Shaping a nanobody against a Pseudoxanthomonas DUF3293 protein

The binder covers a patch of beta strands, an adjoining loop and one side of a helix on the target, a DUF3293 domain-containing protein from Pseudoxanthomonas. The binder is a 124-residue nanobody whose binding loops are called CDR1, CDR2 and CDR3. All structures and binding effects here are model predictions, so experiments might show something different.

Target sequence: MAQNSIPSGAPSTQALLEAYLAAVYRVELDDGTTLPLHVGQPAPAALERAMPATAWTLVTAWNPQSVPRSGAANDAADAMLRAELDALGLAKLRAGGGSDDGDWEERGWLVAGLDAAAADALARRYGQAGILHWAQGQPVRLRMYRPRPGGDATPHVDWPLL

Starting binder: EVQLVESGGGVVQPGRSLRLSCAASGFDLSDFRMHWVRQAPGKGLEWIGNIGYSGATNYNPSLKSLVTISRDDSTNTLYLQMNSLRAEDTAIYYCARQDGLSWEPDDLSALGYWGKGTLVTVSS

Structure prediction before any mutation:
């Protein structure tokens, strides 16, 4: 019923959309190999072989609504997310996303086995403005937890209500 | 507070083996990729290897046959086993926690917390 408030000073929805589409997303396999993810493209086959699932979610606990906060606050939130994923018994790999020039980077997790509704609930609990989520056989998609801008038709972007 | 404390260094004769320990506190080792790195006198840092979340290891190819990295989650301790030690293995040995992401396993810029190091001297 009640929705989370967007903090004063948070970036606009359009600014976040542009940043998330331009970001460099990475997933680290257990053997230390790092593989890229791109909105609108299939995930690397090596990733899906290493982590078989019906769906994958890239989610962070850092900087809710893309409002920067202390490293200690981000580390504490990441530890909470990790513990929650472990309690659910879900496979996970260290992941992250950031600008191409390295101006910003956020750490998170690639998680196996969440359906879209569960991924949305998780993202909202951690106040996130967006996540990556895709089902087996589909390209990587961006999910935005903001009102859809009028006229936006960006492919591979979902705008879940609430 | 995150802390990493290496131990087990000392003077050892060539050809012998040595096991170094890294006691971690303030975090669980199994939640981070952990690395061993060394610095010989007057030289730069040399990556030895790492151990990932599930226990999978990667090694510097030049050292692969001589070293083994392991960990004990019950004691939150990381280990480096070194065999057939040579004089050129004389170095300060560091354990380090990976906090960032990198494209290469030996990218030291991703290492956010370092121990103080333990000195290994290989001499007759």
């Amino acid at each position: 019923m009640a929705q989370n408030s967007i903090p004063s000073g948070a970036p606009s929805t359009q600014a976040l959309l542009e940043a998330y589409l331009a970001a460099v997303y990475r997933v680290e396999l257990d053997d230390g190999t790092t593989l890229p993810l791109h909105v609108g493209q299939p995930a690397p086959a090596a990733l899906e072989r290493a982590m078989p699932a019906t769906a994958w979610t890239l989610v962070t606990a850092w900087n809710p609504q893309s409002v920067p906060r202390s490293g200690a606050a981000n580390d504490a939130a990441d530890a909470m997310l990790r513990a929650e994923l472990d309690a659910l018994g879900l496979a996970k790999l260290r992941a992250g996303g950031g600008s191409d020039d390295g101006d910003w980077e956020e750490r998170g997790w690639l998680v196996a086995g969440l359906d879209a509704a569960a991924a949305d609930a998780l993202a909202r609990r951690y106040g996130q403005a967006g996540i990556l989520h895709w089902a087996q056989g589909q390209p990587v998609r961006l999910r935005m937890y903001r009102p859809r801008p009028g006229g936006d038709a960006t492919p591979h972007v979902d705008w879940p209500l609430l | 507070e995150v802390q990493l404390v290496e131990s087990g260094g000392g003077v050892v004769q060539p050809g012998r083996s040595l096991r170094l320990s890294c006691a971690a506190s303030g975090f669980d080792l199994s939640d981070f990729r952990m690395h061993w790195v060394r610095q010989a006198p007057g030289k730069g840092l040399e990556w030895i290897g790492n151990i990932g979340y599930s226990g999978a290891t990667n090694y510097n190819p030049s050292l692969k046959s001589l070293v083994t990295i392991s960990r004990d989650d019950s004691t939150n301790t990381l280990y480096l086993q070194m065999n057939s030690l040579r004089a050129e293995d004389t170095a300060i040995y560091y354990c380090a926690r990976q906090d960032g992401l990198s494209w290469e396993p030996d990218d030291l810029s991703a290492l956010g917390y370092w121990g103080k190091g333990t000195l290994v001297t290989v001499s007759s």

Numbering runs sequentially along each chain, without an antibody scheme. Mutations are always in the binder, and each variant is built on the running best, initially the starting binder.

1. Compared with the running best, does the variant with p.Gly52Ala, p.Tyr53Val, p.Asn58Gln and p.Gln98Glu bind better? Prediction: Yes, binding improves greatly, and all four mutations carry forward. In CDR2, binder Val53 rests against target Arg94 as the tyrosine does, but its backbone hydrogen bond moves from target Asp30 to Glu28. Binder Ala52 only grazes the target, and binder Gln58 gives up a hydrogen bond to target Asp31. In CDR3, position 98 trades a hydrogen bond with target Glu28 for a backbone bond to target Arg107. Binder Arg33 also finds new partners in target Gly32 and Thr34. The loops seem to settle differently, though no single mutation can take the credit.

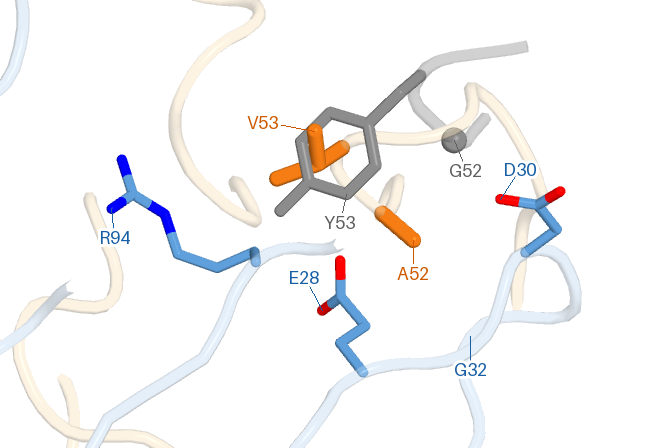
Mutations p.Tyr53Val and p.Gly52Ala beside target Glu28, Asp30, Gly32 and Arg94, with old side chains gray, new ones orange and target residues blue. Each close-up shows one of several predicted models, with close polar atoms joined by dashes; some don't hold up in repeat predictions, and the text doesn't count them.

2. How would binding shift if the binder took on p.Asp28Glu, p.Val53Tyr and p.Ser109Asp? Prediction: It would likely weaken, so the running best stays. In CDR1, binder Asp28 forms a salt bridge with target Arg82, which the longer glutamate fails to keep. Binder Tyr53 adds packing against target Trp109, but binder Arg97 loses its salt bridge to target Asp75. Binder position 109 has no lasting contact either way. The lost charge pairs may outweigh the added packing.

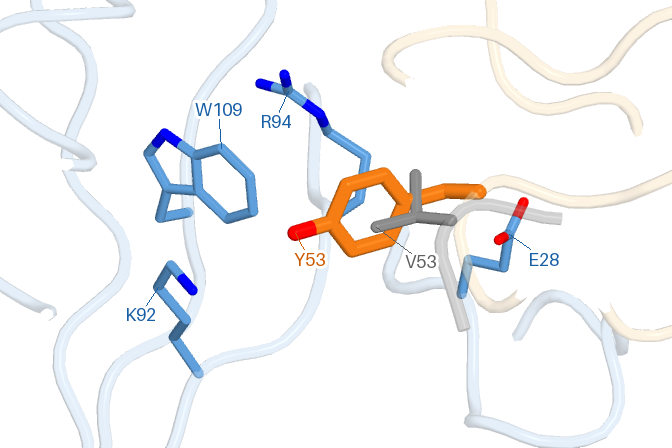
Mutation p.Val53Tyr with target Glu28, Lys92, Arg94 and Trp109.

3. How does the p.Trp103Phe variant compare with the running best in affinity? Prediction: It outperforms the running best and replaces it. At this CDR3 position, either ring lies against target Val24, Arg26, Thr34, Leu35 and Pro36. Nearby, binder Leu101 shifts its packing from target Gly96 to Arg94. The smaller ring may fit this largely nonpolar patch more comfortably, but its unchanged partners leave the gain unexplained.

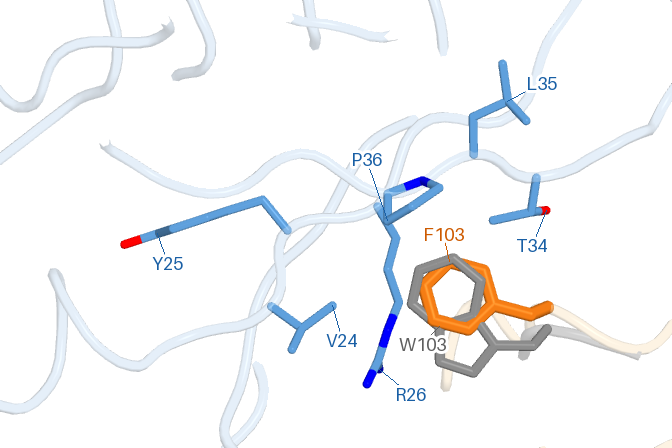
Mutation p.Trp103Phe with target Val24, Arg26, Thr34, Leu35 and Pro36.

4. Do p.Val53Leu, p.Ser54Thr and p.Ala56Arg together improve binding over the running best? Prediction: No, binding declines sharply, and the variant is dropped. In the running best, binder Val53 meets target Glu28 and Arg94, while binder Ser54 and Ala56 sit against the target loop at Asp30 and Asp31. The variant cannot be placed reliably, so its contacts are unknown. Enlarging three close neighbors at once may crowd CDR2.

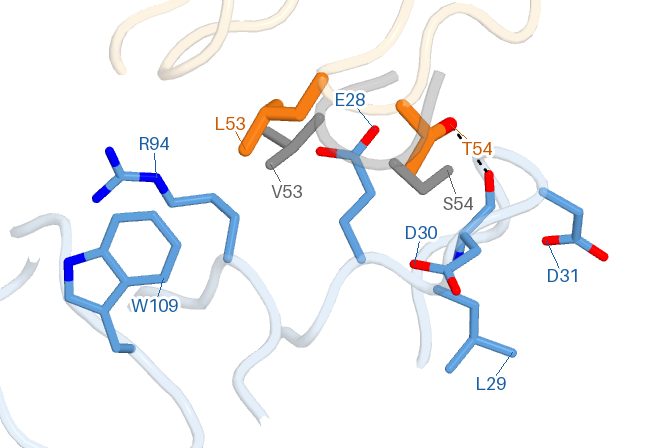
Mutations p.Val53Leu and p.Ser54Thr with target Glu28, Asp30, Asp31 and Arg94.

5. What would happen to binding with p.Leu101Tyr? Prediction: It would probably weaken greatly, so leucine stays. In CDR3, binder Leu101 nestles against target Arg26, Arg94 and Ala95. Tyrosine keeps only Arg26 of these and adds target Gly96, while binder Ser102 loses its backbone hydrogen bond to target Thr34. A rigid ring with a polar tip may displace this stretch of the loop.

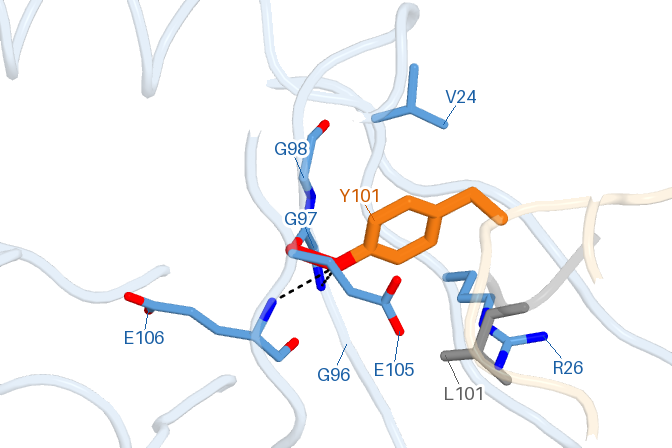
Mutation p.Leu101Tyr, with the old binder laid onto the new pose, near target Val24, Arg26, Gly96 and Glu105.

6. How does affinity with p.Arg33His, p.Ala52Thr and p.Val53His measure up to the running best? Prediction: It falls far short, and none is kept. In CDR1, binder Arg33 pairs with target Glu28 and hydrogen-bonds to target Gly32 and Thr34, while binder Ala52 and Val53 lie by the same glutamate. Histidine, shorter and mostly neutral, is unlikely to replace the arginine's network. With no dependable structure for the variant, however, the cause remains open.

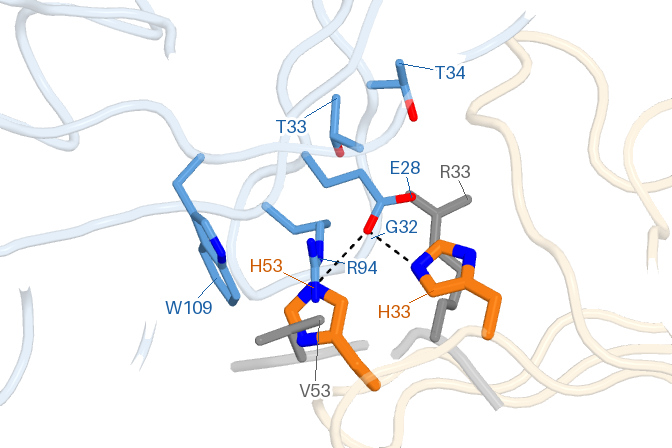
Mutations p.Arg33His and p.Val53His with target Glu28, Gly32, Thr34 and Arg94.

7. Is binding better than the running best with p.Ala52Gly, p.Val53Tyr and p.Leu101Phe? Prediction: No, it declines steeply, and the running best stands. Binder position 52 stays in marginal contact, binder Tyr53 adds target Trp109, and binder Phe101 adds target Thr34 and Gly96. Meanwhile, binder Asp28 loses its salt bridge to target Arg82, and binder Asp31 loses packing there and its backbone bond to target Arg94. The rings may gain their contacts at the expense of CDR1.

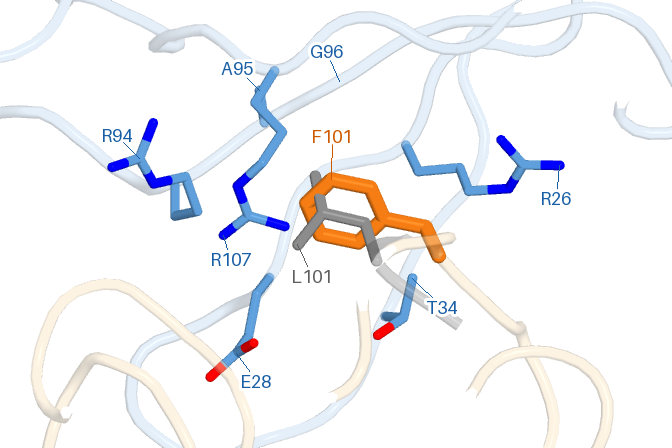
Mutation p.Leu101Phe with target Arg26, Thr34, Arg94, Ala95 and Gly96.

8. How would binding respond to p.Asp31Tyr, p.Ser54Tyr and p.Arg97Asp? Prediction: It would likely weaken severely, so the variant is set aside. Binder Asp31 and Arg97 form salt bridges with Arg82 and Asp75, respectively, on the target helix, and binder Ser54 hydrogen-bonds to the backbone of target Asp30. No trustworthy arrangement emerges for the variant. Removing both charge pairs, and putting an acid near target Asp75, plausibly contributes.

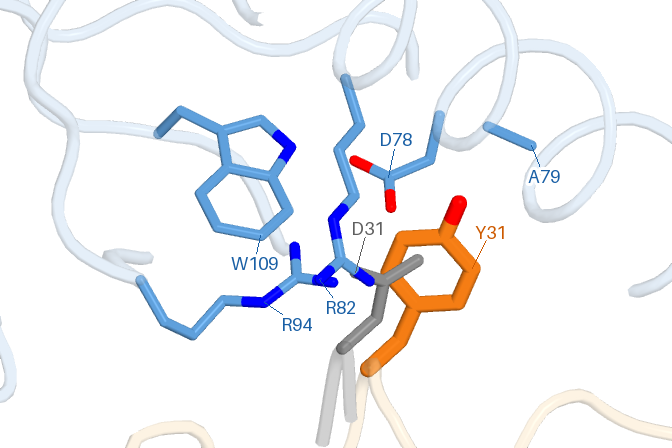
Mutation p.Asp31Tyr with target Asp78, Arg82, Arg94 and Trp109.

9. Where does p.Phe103Glu stand against the running best in affinity? Prediction: It falls short, and phenylalanine remains. Binder Glu103 gains a salt bridge with target Arg26 and still touches target Thr34 and Pro36, but loses the ring's contacts with target Val24 and Leu35. Covering this nonpolar surface appears to be worth more than an extra charge pair.

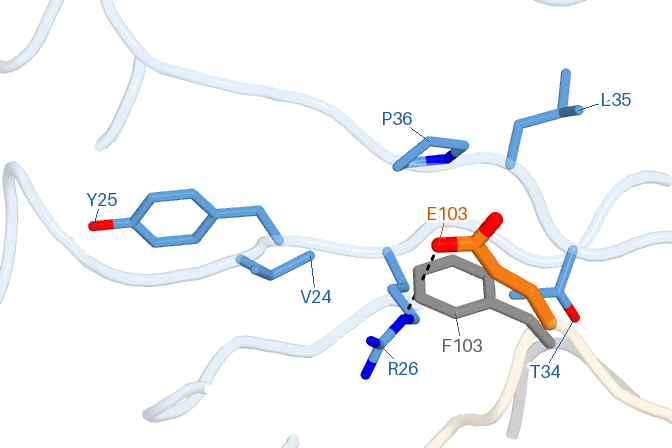
Mutation p.Phe103Glu with target Val24, Arg26, Thr34, Leu35 and Pro36.

10. Does the variant with p.Asp28Thr, p.Ala52Gly and p.Leu101Trp bind better than the running best? Prediction: No, binding declines, and the variant is discarded. Binder Thr28 lacks the salt bridge to target Arg82, and binder Gly52 only brushes target Glu28. Binder Trp101 keeps leucine's partners and adds target Thr34 and Gly96, yet binder Ser102 loses its backbone bond to Thr34. Tyrosine at 101 costs the same bond, suggesting that these two rings disturb their neighbor.

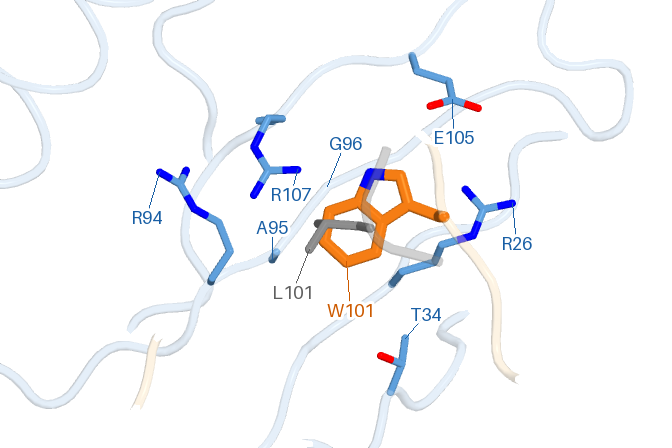
Mutation p.Leu101Trp with target Arg26, Thr34, Arg94, Ala95 and Gly96.

11. How would binding shift with p.Asp28Thr, p.Ala52Gly and p.Ser54Arg? Prediction: It would probably strengthen, and this variant becomes the running best. Where binder Ser54 hydrogen-bonds to the backbone of target Asp30, arginine forms a salt bridge with the side chain. It also reaches target Leu93 and the backbone of target Lys92. Binder Thr28 gives up the salt bridge to target Arg82 and, like binder Gly52, makes only faint contact. Both also occur in the previous variant, so the long, positive arginine is the likeliest source of the gain, although it is not tested alone.

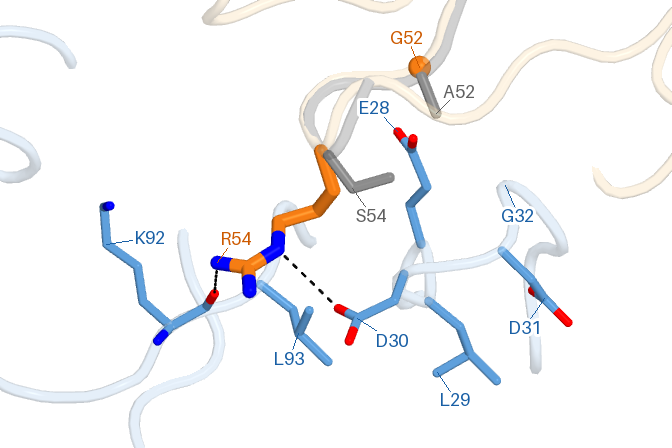
Mutations p.Ser54Arg and p.Ala52Gly with target Glu28, Asp30, Lys92 and Leu93.

12. How does affinity with p.Thr28Glu, p.Phe32Tyr and p.Val53Tyr compare with the running best? Prediction: It is lower, so nothing carries forward. Binder Glu28 finds no stable partner, binder Tyr32 leans on target Arg107 just as phenylalanine does, and binder Tyr53 reaches nothing beyond valine's partners. The backbone bond of binder Asp31 moves from target Arg94 to Arg107, and binder Arg97 loses target Asp75. Variant 2 shows the same shifts and shares binder Glu28 and Tyr53, so either could be responsible.

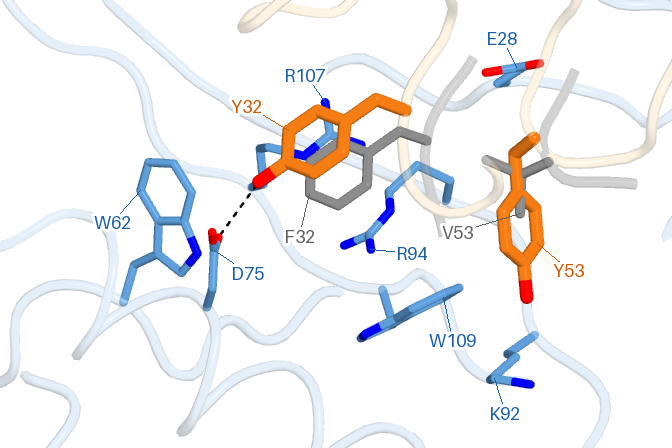
Mutations p.Val53Tyr and p.Phe32Tyr with target Glu28, Asp75, Arg94, Arg107 and Trp109.

13. Do p.Asp31Pro, p.Arg54Gly, p.Ala56Arg and p.Phe103Tyr improve on the running best's binding? Prediction: No, binding declines greatly, and all four are dropped. The mutations remove the side chains that pair with target Arg82 and Asp30, add bulk beside target Asp31, and bring a hydroxyl to the patch around target Val24. The lost salt bridges are a plausible cause, but the modelled complex is too uncertain to tell.

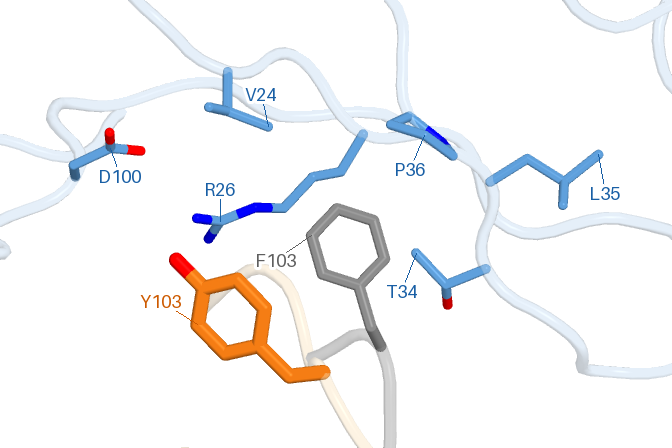
Mutation p.Phe103Tyr, with the variant laid onto the earlier design's pose, near target Val24, Arg26, Thr34 and Pro36.

14. What would p.Asp31Phe do to binding? Prediction: It would likely weaken it sharply, so aspartate stays. Binder Asp31 pairs with target Arg82, makes a backbone hydrogen bond to target Arg94 and rests against target Trp109. With phenylalanine, the binder has no convincing placement. This lone mutation shows how sensitive the position is, probably because a bulky neutral ring supplies neither the charge nor the compact fit.

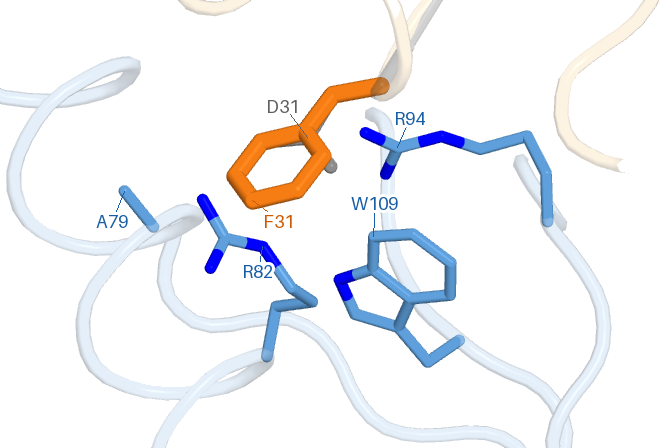
Mutation p.Asp31Phe, with the variant laid onto the earlier design's pose, near target Ala79, Arg82, Arg94 and Trp109.

15. How does the variant with p.Val53His, p.Arg54Glu and p.Gly100His compare with the running best in affinity? Prediction: It falls far below and is not kept. Binder Glu54 still touches target Asp30 but loses the salt bridge, along with the contacts to target Lys92 and Leu93. Binder His53 retains most of valine's contacts. Binder His100 gains a hydrogen bond to target Glu105, while binder Leu101 loses target Val27 and Thr34. Setting one acid against another probably accounts for part of the decline.

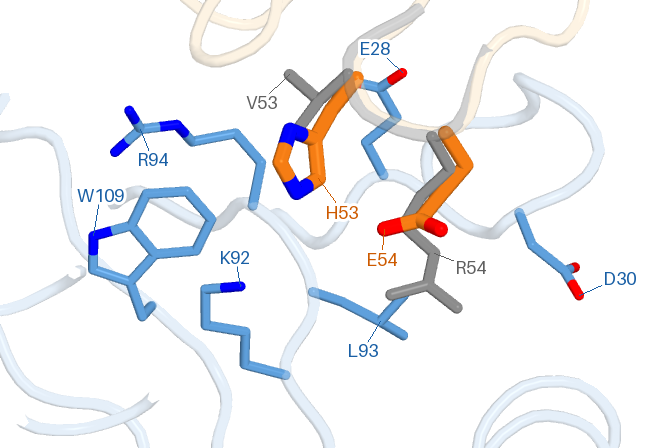
Mutations p.Val53His and p.Arg54Glu with target Glu28, Asp30, Lys92, Leu93 and Arg94.

16. Compared with the running best, does p.Asp31Glu improve binding? Prediction: No, binding declines, and aspartate is retained. Binder Glu31 keeps the salt bridge to target Arg82, but leaves target Trp109 and moves its backbone bond from target Arg94 to Arg107. The pairing of binder Arg97 with target Asp75 also disappears. Since the charge is unchanged, the extra length seems to be what unsettles the fit.

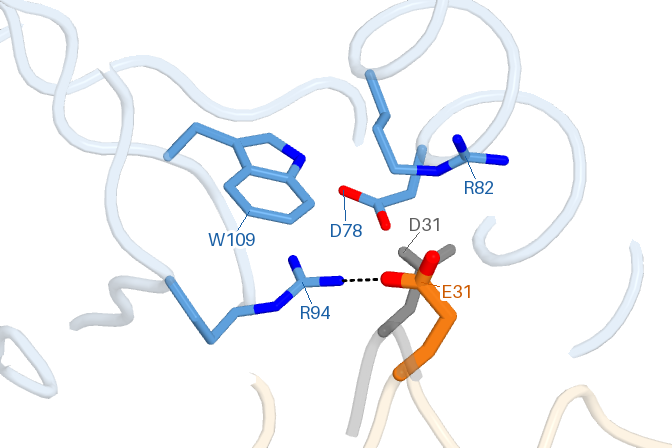
Mutation p.Asp31Glu with target Asp78, Arg82, Arg94 and Trp109.

The best design overall is variant 11, which has a confidently modelled interface and is predicted to bind far better than the start. It carries p.Asp28Thr, p.Tyr53Val, p.Ser54Arg, p.Asn58Gln, p.Gln98Glu and p.Trp103Phe, with position 52 back at glycine.

Final binder: EVQLVESGGGVVQPGRSLRLSCAASGFTLSDFRMHWVRQAPGKGLEWIGNIGVRGATQYNPSLKSLVTISRDDSTNTLYLQMNSLRAEDTAIYYCAREDGLSFEPDDLSALGYWGKGTLVTVSS

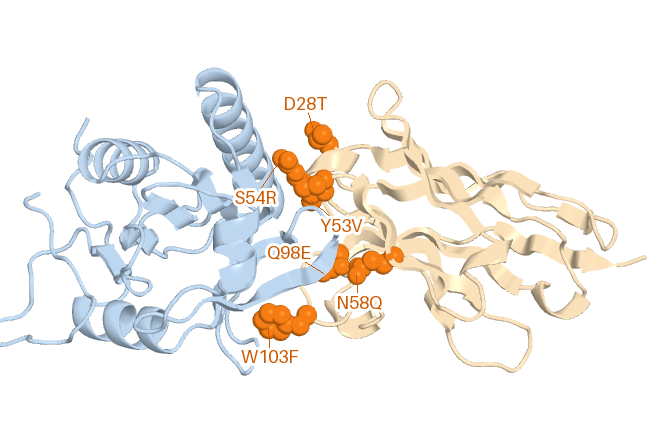
The whole final complex, with the target pale blue, the binder pale orange and side chains that differ from the start as orange spheres.

What does this target want from a binder? The predictions favor well-placed charges: a short acid at binder position 31 for target Arg82, and arginines at binder positions 54 and 97 for target Asp30 and Asp75. Binder Arg33 and the CDR3 backbone add hydrogen bonds. For packing, they favor a compact valine at binder position 53, leucine at 101 and phenylalanine at 103, although position 53 is never changed alone.

The predictions disfavor longer or aromatic residues at binder position 31, rings at 101 and an acid at 103. On evidence from combined mutations only, they also disfavor larger residues at 53 and charge reversal at 54 or 97. An added local contact seldom helps when hydrogen bonds or salt bridges elsewhere in the interface are lost with it.